Mutating a minibinder against FliT

The target is FliT, a flagellar protein from a bacterium of the PVC group, and the sequence used may be one domain of it. Its site is a mostly helical surface, with a hydrophobic patch bordered by charged side chains and a short loop.

Target sequence: MSDQEIIAVLVKERERCRQLVQLYQSLRAARDQGALPDPEVLQTANRILTQVLTHIRDLPRKPSTSLDTEDNRQEARRLLREIGDLLERAIVAERETRERATPKPAPPAGAVMNRAMRMYAGT

Starting binder, 68 residues: MDEEEKKKLKRAIKELKKLVEEGSDAADDMIGILILIIGNQPGLDDEEDEEILKELEEILEEARRRRR

Co-folded model of the target and the binder:
Amino acid sequence: MSDQEIIAVLVKERERCRQLVQLYQSLRAARDQGALPDPEVLQTANRILTQVLTHIRDLPRKPSTSLDTEDNRQEARRLLREIGDLLERAIVAERETRERATPKPAPPAGAVMNRAMRMYAGT
Amino acid sequence: MDEEEKKKLKRAIKELKKLVEEGSDAADDMIGILILIIGNQPGLDDEEDEEILKELEEILEEARRRRR
């Protein structure tokens, strides 16, 4: 597998991660409207995650260190960083969907006191 | 890894721990992808990079236990 073929895999996986973020954002939007999460959207998101994991894991060489030229290594590092950033966005979006689904109890009095103390210290 | 990447990754780890506690089906593969990205870094000899990787592996093991 050539450097260009490895980079093409990373480009495709970045696009899958962009789709992933969109799917979690749609689940959040549906939940904000009081809808239950669509099981087909969840299944698609899980399939995309497995595809991204599998395709990167199965690359024949480490793209950040083992590609033939420094330019190609730098491009691979950029793509992997973008994938990581998109995955972080997906993690946050999934987390926000779950937080809003469960009514939270009132915060403990200690938590309120700590916020007030930080406000006074900052003034 | 540089300090900005480490900060982002530590924030992601915090959220992943919460996803695992909440029973997310997606957490295993999210953690796996992060482990692969870190393992691709050229300078994985930093003690903090190894600690982050160990923490991700521990979260993954906990997530797998909860799915069983």

All structures and binding effects here come from computation, not measurement. Each variant is made from the incumbent, the best design so far, and compared with it. Mutated residues are the binder's, and the residues they touch are the target's.

The first variant changes glutamate 5 to aspartate and isoleucine 33 to valine. Glu5 lies against Arg81 in a salt bridge, and Ile33 packs against Val52, Leu53 and Leu87. Carrying these mutations, the design is predicted to be a weaker binder than the incumbent. Asp5 keeps the bridge without the packing, Val33 keeps its partners, and binder Asp29 loses its hydrogen bond to the Thr50 backbone. Shorter side chains may fit more loosely.

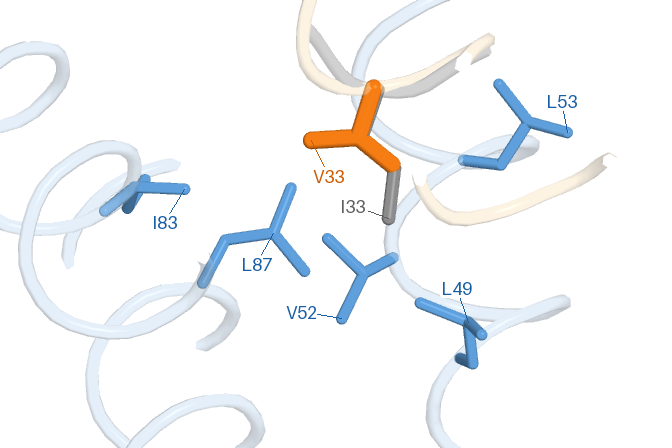
Isoleucine 33 to valine near target Val52, Leu53 and Leu87, with the old side chain gray, the new one orange and target residues blue. Each close-up shows one of several predicted models, with close polar atoms joined by dashes; the text counts only contacts that most of the models share.

Next come serine 24 to asparagine and leucine 34 to tryptophan. Ser24, in the loop between the binder's interface helices, hydrogen-bonds to Glu94, and Leu34 rests on Leu87. The predicted outcome for engagement of the target is a large loss. No reliable pose emerges, so crowding by tryptophan is only a guess.

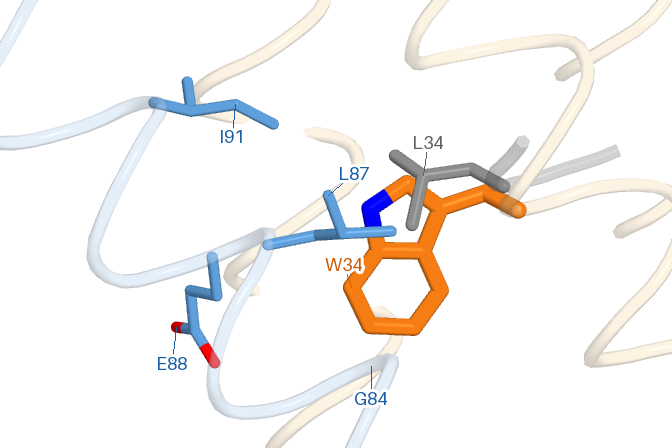
Leucine 34 to tryptophan near target Leu87 and Ile91.

Arginine 11 to methionine is paired with glutamate 15 to tyrosine. On the first helix, Arg11 grazes Glu88, and Glu15 forms a salt bridge with Arg95. Built from the incumbent, this variant is predicted to be much the weaker binder. Its placement is uncertain, though removing charges that complement the target is a plausible cause.

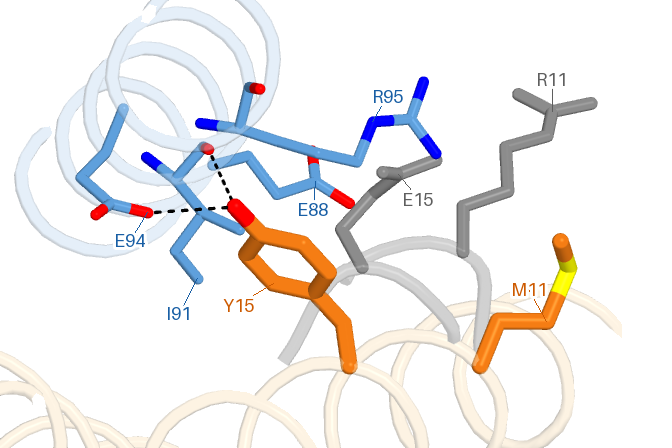
Arginine 11 to methionine and glutamate 15 to tyrosine near target Glu88 and Arg95.

The next variant takes leucine 16 to alanine and glycine 32 to aspartate. Leu16 packs against Ile91, while Gly32 hardly reaches Leu53. With these in place, predicted binding falls. Asp32 gains contact with Leu53, but Ala16 nearly lets go of Ile91 and binder Met30 leaves Leu87. Thinner hydrophobic packing may be the cost.

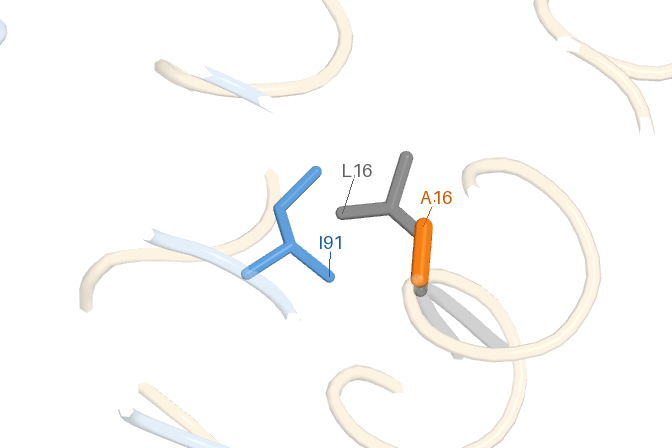
Leucine 16 to alanine near target Ile91.

Lysine 8 to tyrosine comes with aspartate 25 to arginine. Lys8 forms a salt bridge with Asp85, and loop residue Asp25 brushes Asn46 and Arg98. Their predicted effect on target binding: severe impairment. Neither new residue holds a steady contact, and binder Glu22 loses its bridge to Arg95. Poorer charge matching could explain this.

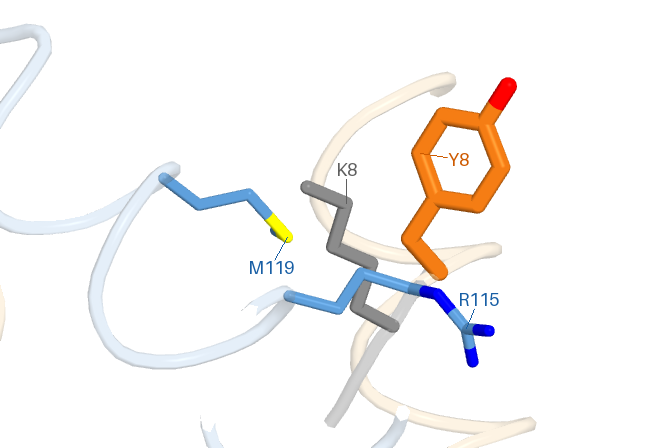
Lysine 8 to tyrosine near target Arg115 and Met119, with the old binder laid onto the new pose.

Glutamate 22 to proline and alanine 26 to glycine follow. Glu22 ends the first helix, bridging to Arg95 and hydrogen-bonding through its backbone to Arg98, while Ala26 lightly touches Tyr24, Asn46 and Leu49. This form of the binder is expected to grip far less tightly. It has no dependable pose. Proline removes a charge, and both new residues can destabilize helices.

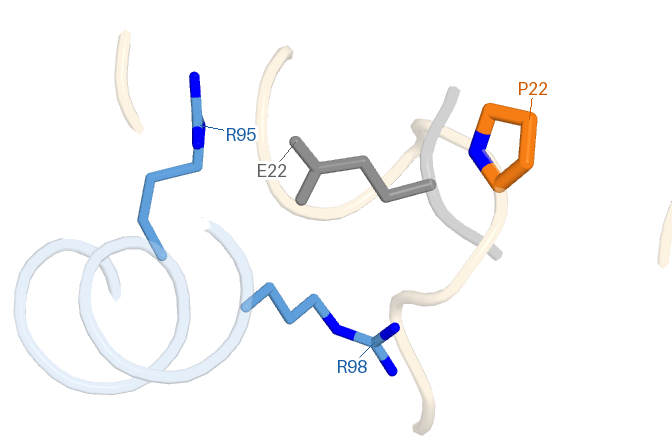
Glutamate 22 to proline near target Arg95 and Arg98, with the variant laid onto the earlier pose.

Another variant changes lysine 18 to glutamate and glycine 23 to tyrosine. Lys18 lies against the like-charged Arg95, and Gly23 skims Arg98. Carrying these, the design is modelled as a much weaker binder. No trustworthy pose is found. Glutamate ought to suit Arg95, so the loop's need for glycine is a suspect, though an unproven one.

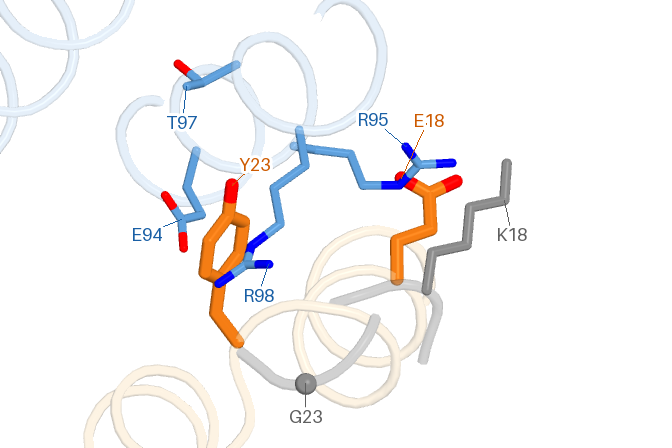
Lysine 18 to glutamate and glycine 23 to tyrosine near target Arg95 and Arg98, with the variant laid onto the earlier pose.

Aspartate 2 to asparagine is tried with lysine 18 to tyrosine. Asp2 only grazes Arg81, and Lys18 sits against Arg95. The computed outcome for engagement is essentially no change. Asn2 has no lasting contact, and Tyr18 lies on Arg95 without the charge repulsion. Binder Glu22 loses its bridge to that arginine, perhaps cancelling any benefit. The incumbent stays.

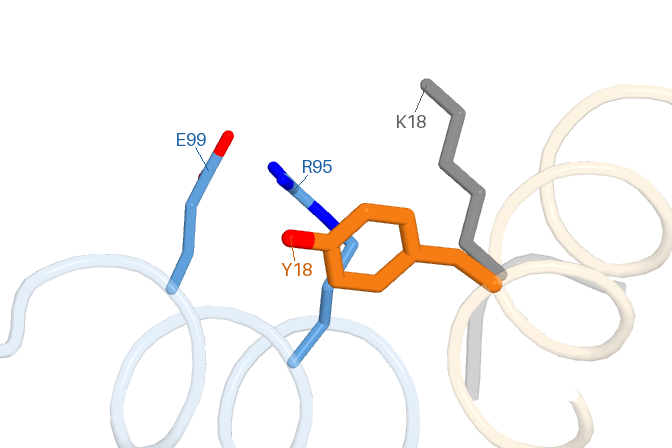
Lysine 18 to tyrosine near target Arg95 and Glu99.

Glutamate 5 to aspartate returns, now with isoleucine 37 to tryptophan. Glu5 packs and pairs with Arg81, and Ile37, on the second helix, contacts Ile83. Against the incumbent, this variant is the weaker binder in the prediction. Asp5 again keeps only the bridge. Trp37 trades Ile83 for Leu80 and Gly84, hydrogen-bonding to the Leu80 backbone, while binder Met30 loses Leu87. The large ring may disturb neighboring packing.

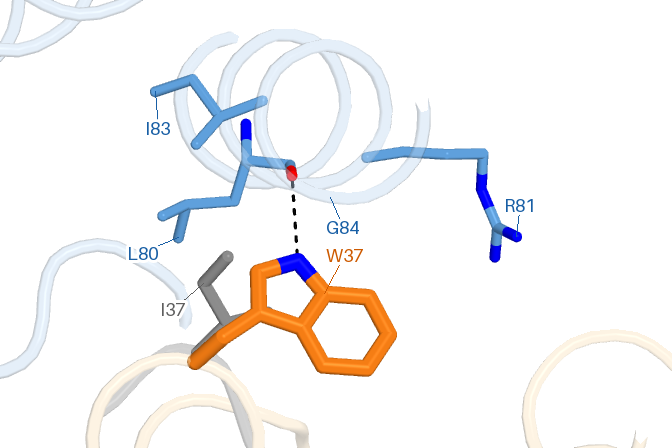
Isoleucine 37 to tryptophan near target Leu80, Ile83 and Gly84.

Next are glutamate 5 to tryptophan and methionine 30 to tryptophan. Glu5 pairs with Arg81, and Met30 nestles among Tyr24, Leu49, Leu87, Ala90 and Ile91. With both in place, modelled binding falls sharply. Trp5 gives up the bridge and lies on Arg81 and Gly84, while Trp30 keeps the pocket and adds Leu20. However, binder Ser24 loses its hydrogen bond to Glu94, and binder Asp29 its bond to the Thr50 backbone. An overfilled pocket may shift the binder.

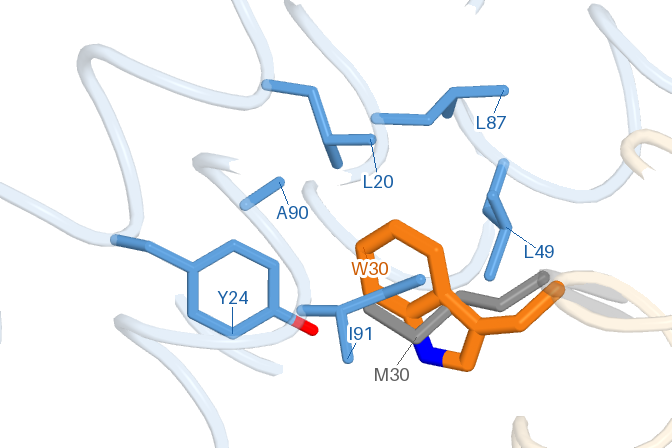
Methionine 30 to tryptophan among target Leu20, Tyr24, Leu49, Leu87, Ala90 and Ile91.

Leucine 19 to histidine accompanies serine 24 to tyrosine. Leu19 lies along Glu94 and Arg95, and Ser24 hydrogen-bonds to Glu94. Their expected effect on binding: heavy impairment. The complex cannot be placed with confidence. Both replacements tried for Ser24 are larger, so space may be tight there, but neither is tested alone.

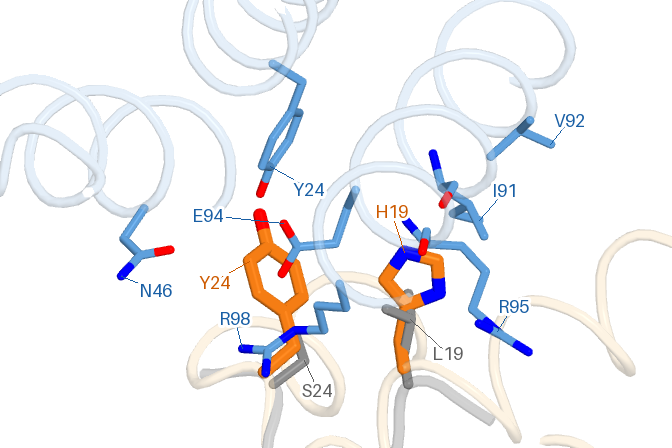
Leucine 19 to histidine and serine 24 to tyrosine near target Glu94, Arg95 and Arg98, with the variant laid onto the earlier pose.

The next pair is isoleucine 33 to glutamate and asparagine 40 to tyrosine. Ile33 sits against Val52, Leu53 and Leu87, while Asn40 touches Lys62 and Leu80 and bonds through its backbone to Ser64. This form is predicted to grip far less tightly. No convincing pose results. Burying a carboxylate in the hydrophobic patch is likely costly, and tyrosine may crowd the target's loop.

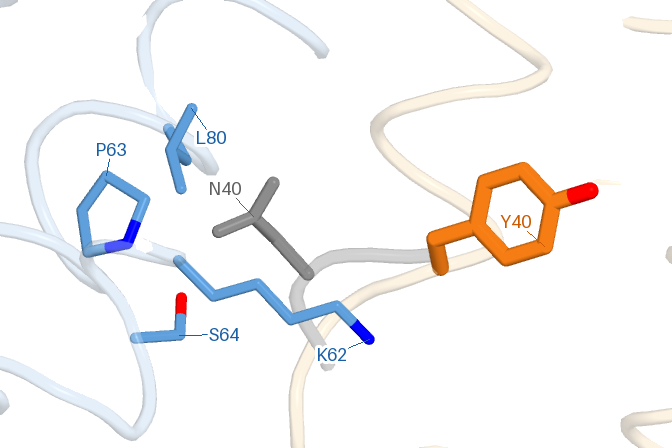
Asparagine 40 to tyrosine near target Lys62, Ser64 and Leu80, with the variant laid onto the earlier pose.

Isoleucine 33 to valine is now combined with leucine 36 to phenylalanine. Ile33 contacts Val52, Leu53 and Leu87, and Leu36 contacts Leu53, Ile56 and Arg57. Carrying these, the design is predicted to be a weaker binder than the incumbent. Val33 adds Ile56, while Phe36 keeps Ile56 but leaves Leu53 and Arg57 for Leu80. As in the earlier Val33 variant, binder Asp29 loses the Thr50 backbone bond, suggesting a subtly reseated helix.

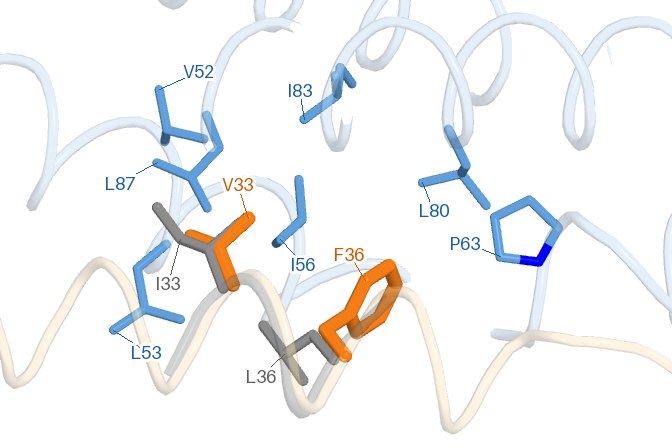
Isoleucine 33 to valine and leucine 36 to phenylalanine near target Leu53, Ile56, Leu80 and Leu87.

Glutamate 15 to aspartate goes with asparagine 40 to alanine. Glu15 bridges to Arg95, and Asn40 meets Lys62, Ser64 and Leu80. The expected outcome for engagement is no real change. Asp15 keeps the bridge and adds Ile91, while Ala40 retains only the backbone bond to Ser64. Preserving these polar links may be enough, and the incumbent stands.

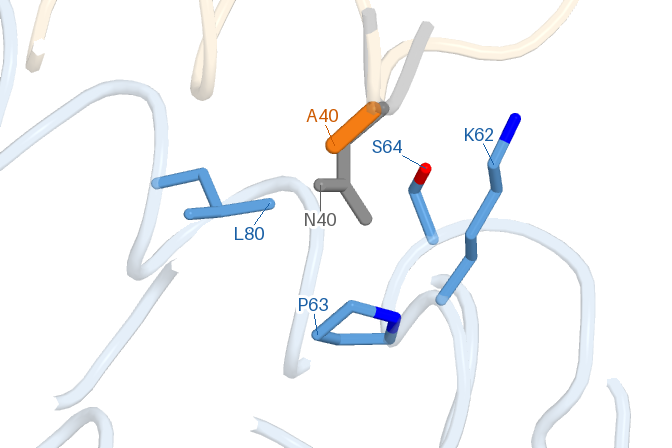
Asparagine 40 to alanine near target Lys62, Ser64 and Leu80.

Lysine 8 to tyrosine reappears alongside glycine 23 to glutamate. Lys8 pairs with Asp85, and Gly23 just reaches Arg98. Beside the incumbent, this variant is computed to be much the weaker binder. Tyr8 lies on Gly84 and Glu88, and Glu23 still only skims Arg98. Both Tyr8 variants sacrifice the Asp85 bridge, a plausible shared cause, although losing the loop glycine may also matter.

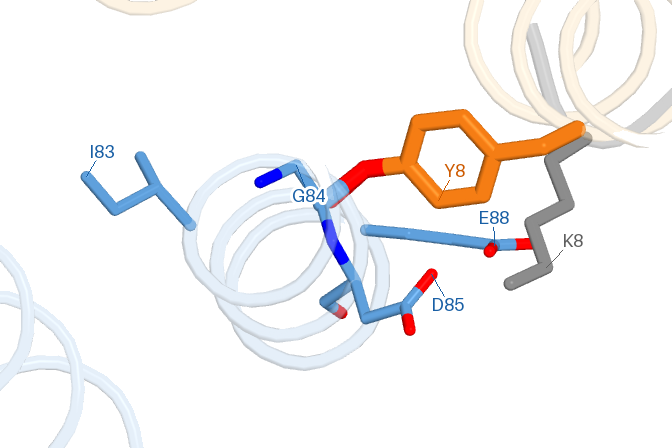
Lysine 8 to tyrosine near target Gly84, Asp85 and Glu88, with the old binder laid onto the new pose.

Glycine 32 to glutamate and glycine 39 to glutamate both fall on the second helix. Gly32 is faintly in touch with Leu53, and the Gly39 backbone hydrogen-bonds to Lys62. With these in place, predicted binding rises. Glu32 packs against Leu53, Glu39 only brushes Lys62 in this model, and binder Asn40 gains hydrogen bonds to Ser64 and its backbone. Replacing glycines may steady the helix, and negative charge may suit the nearby Arg57 and Lys62. This variant becomes the incumbent, and both mutations carry forward.

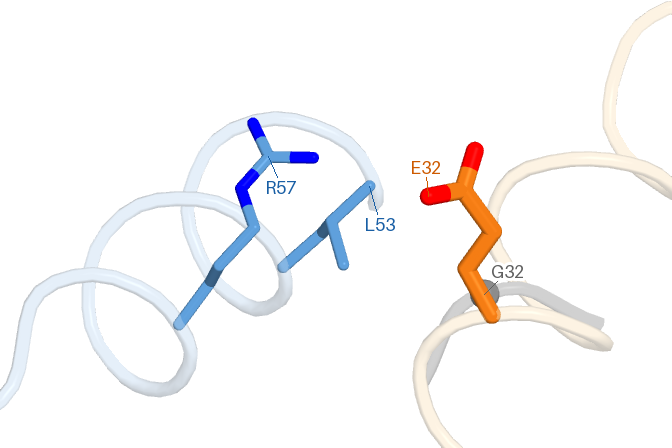
Glycine 32 to glutamate near target Leu53 and Arg57.

Glutamate 5 to phenylalanine is then paired with aspartate 29 to lysine. Glu5 bridges to Arg81, while Asp29 touches Leu49 and Leu53 and hydrogen-bonds to Thr50. Their computed effect on binding: an improvement. Phe5 lies on Arg81 and Gly84. Lys29 hydrogen-bonds to Asn46 and runs along Leu49, Thr50 and Leu53, and binder Arg11 gains a salt bridge with Glu88. The ring and lysine's long carbon chain may cover the surface better, though their shares cannot be separated, and tryptophan made similar contacts at position 5 in a variant that fared poorly. Both mutations join the incumbent.

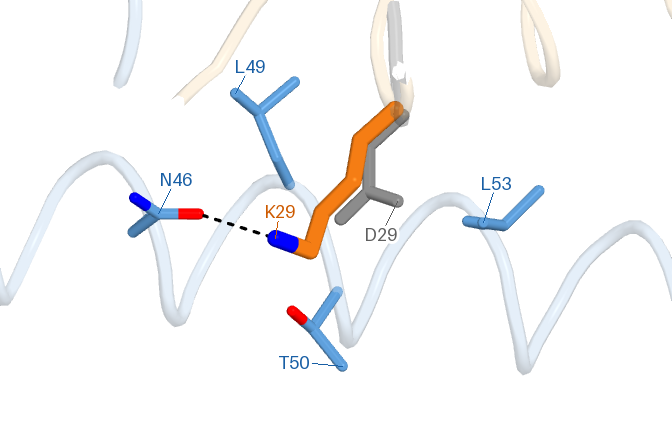
Aspartate 29 to lysine near target Asn46, Leu49, Thr50 and Leu53.

Isoleucine 37 to phenylalanine comes with asparagine 40 to tryptophan. Ile37 now packs against Leu80, Ile83 and Gly84, while Asn40 touches Lys62 and Leu80 and hydrogen-bonds to Ser64. This form is modelled as gripping far less tightly. Both rings reach Ile56, and Trp40 adds Leu59 and Pro63, but only its backbone still bonds to Ser64. Binder Leu36 loses Ile56, suggesting that the added bulk displaces existing packing.

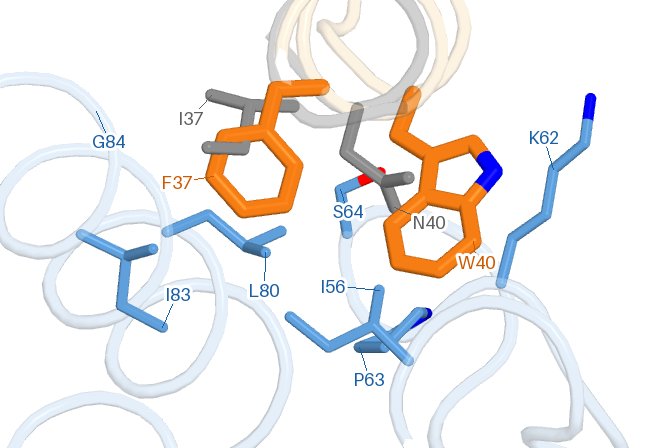
Isoleucine 37 to phenylalanine and asparagine 40 to tryptophan near target Ile56, Lys62, Ser64, Leu80 and Ile83.

The best design overall carries glutamate 5 to phenylalanine, aspartate 29 to lysine, glycine 32 to glutamate and glycine 39 to glutamate. It is predicted to bind far better than the start, with a confidently modelled interface.

Final binder: MDEEFKKKLKRAIKELKKLVEEGSDAADKMIEILILIIENQPGLDDEEDEEILKELEEILEEARRRRR

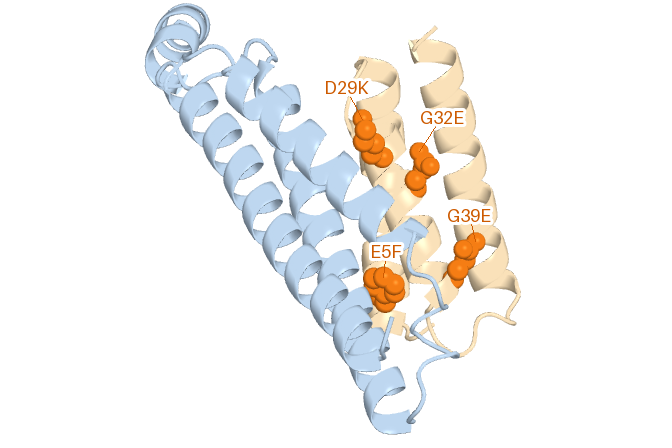
The whole final complex, with the target pale blue, the binder pale orange and side chains that differ from the start as orange spheres.

Since every mutation comes in a pair, single-position preferences are inferences. The predictions favor a core of medium-sized hydrophobic side chains: binder Leu16, Met30, Ile33, Leu34, Leu36 and Ile37, covering the target patch around Leu49, Leu53, Ile56, Ile83, Leu87 and Ile91. Around it they favor complementary charges, with binder Lys8 facing Asp85, Arg11 facing Glu88, and acids at 15 and 22 facing Arg95. Binder Leu19 and Ser24 meet Glu94, and Asn40 hydrogen-bonds to Ser64, although alanine was tolerated there earlier.

The predicted gains come at the margins, from phenylalanine at binder position 5 together with lysine at 29, and from glutamates replacing the helical glycines at 32 and 39. The predictions argue against shrinking or charging the core, placing aromatic rings at 8, 30, 34, 36, 37 or 40, and altering the turn from 22 to 26.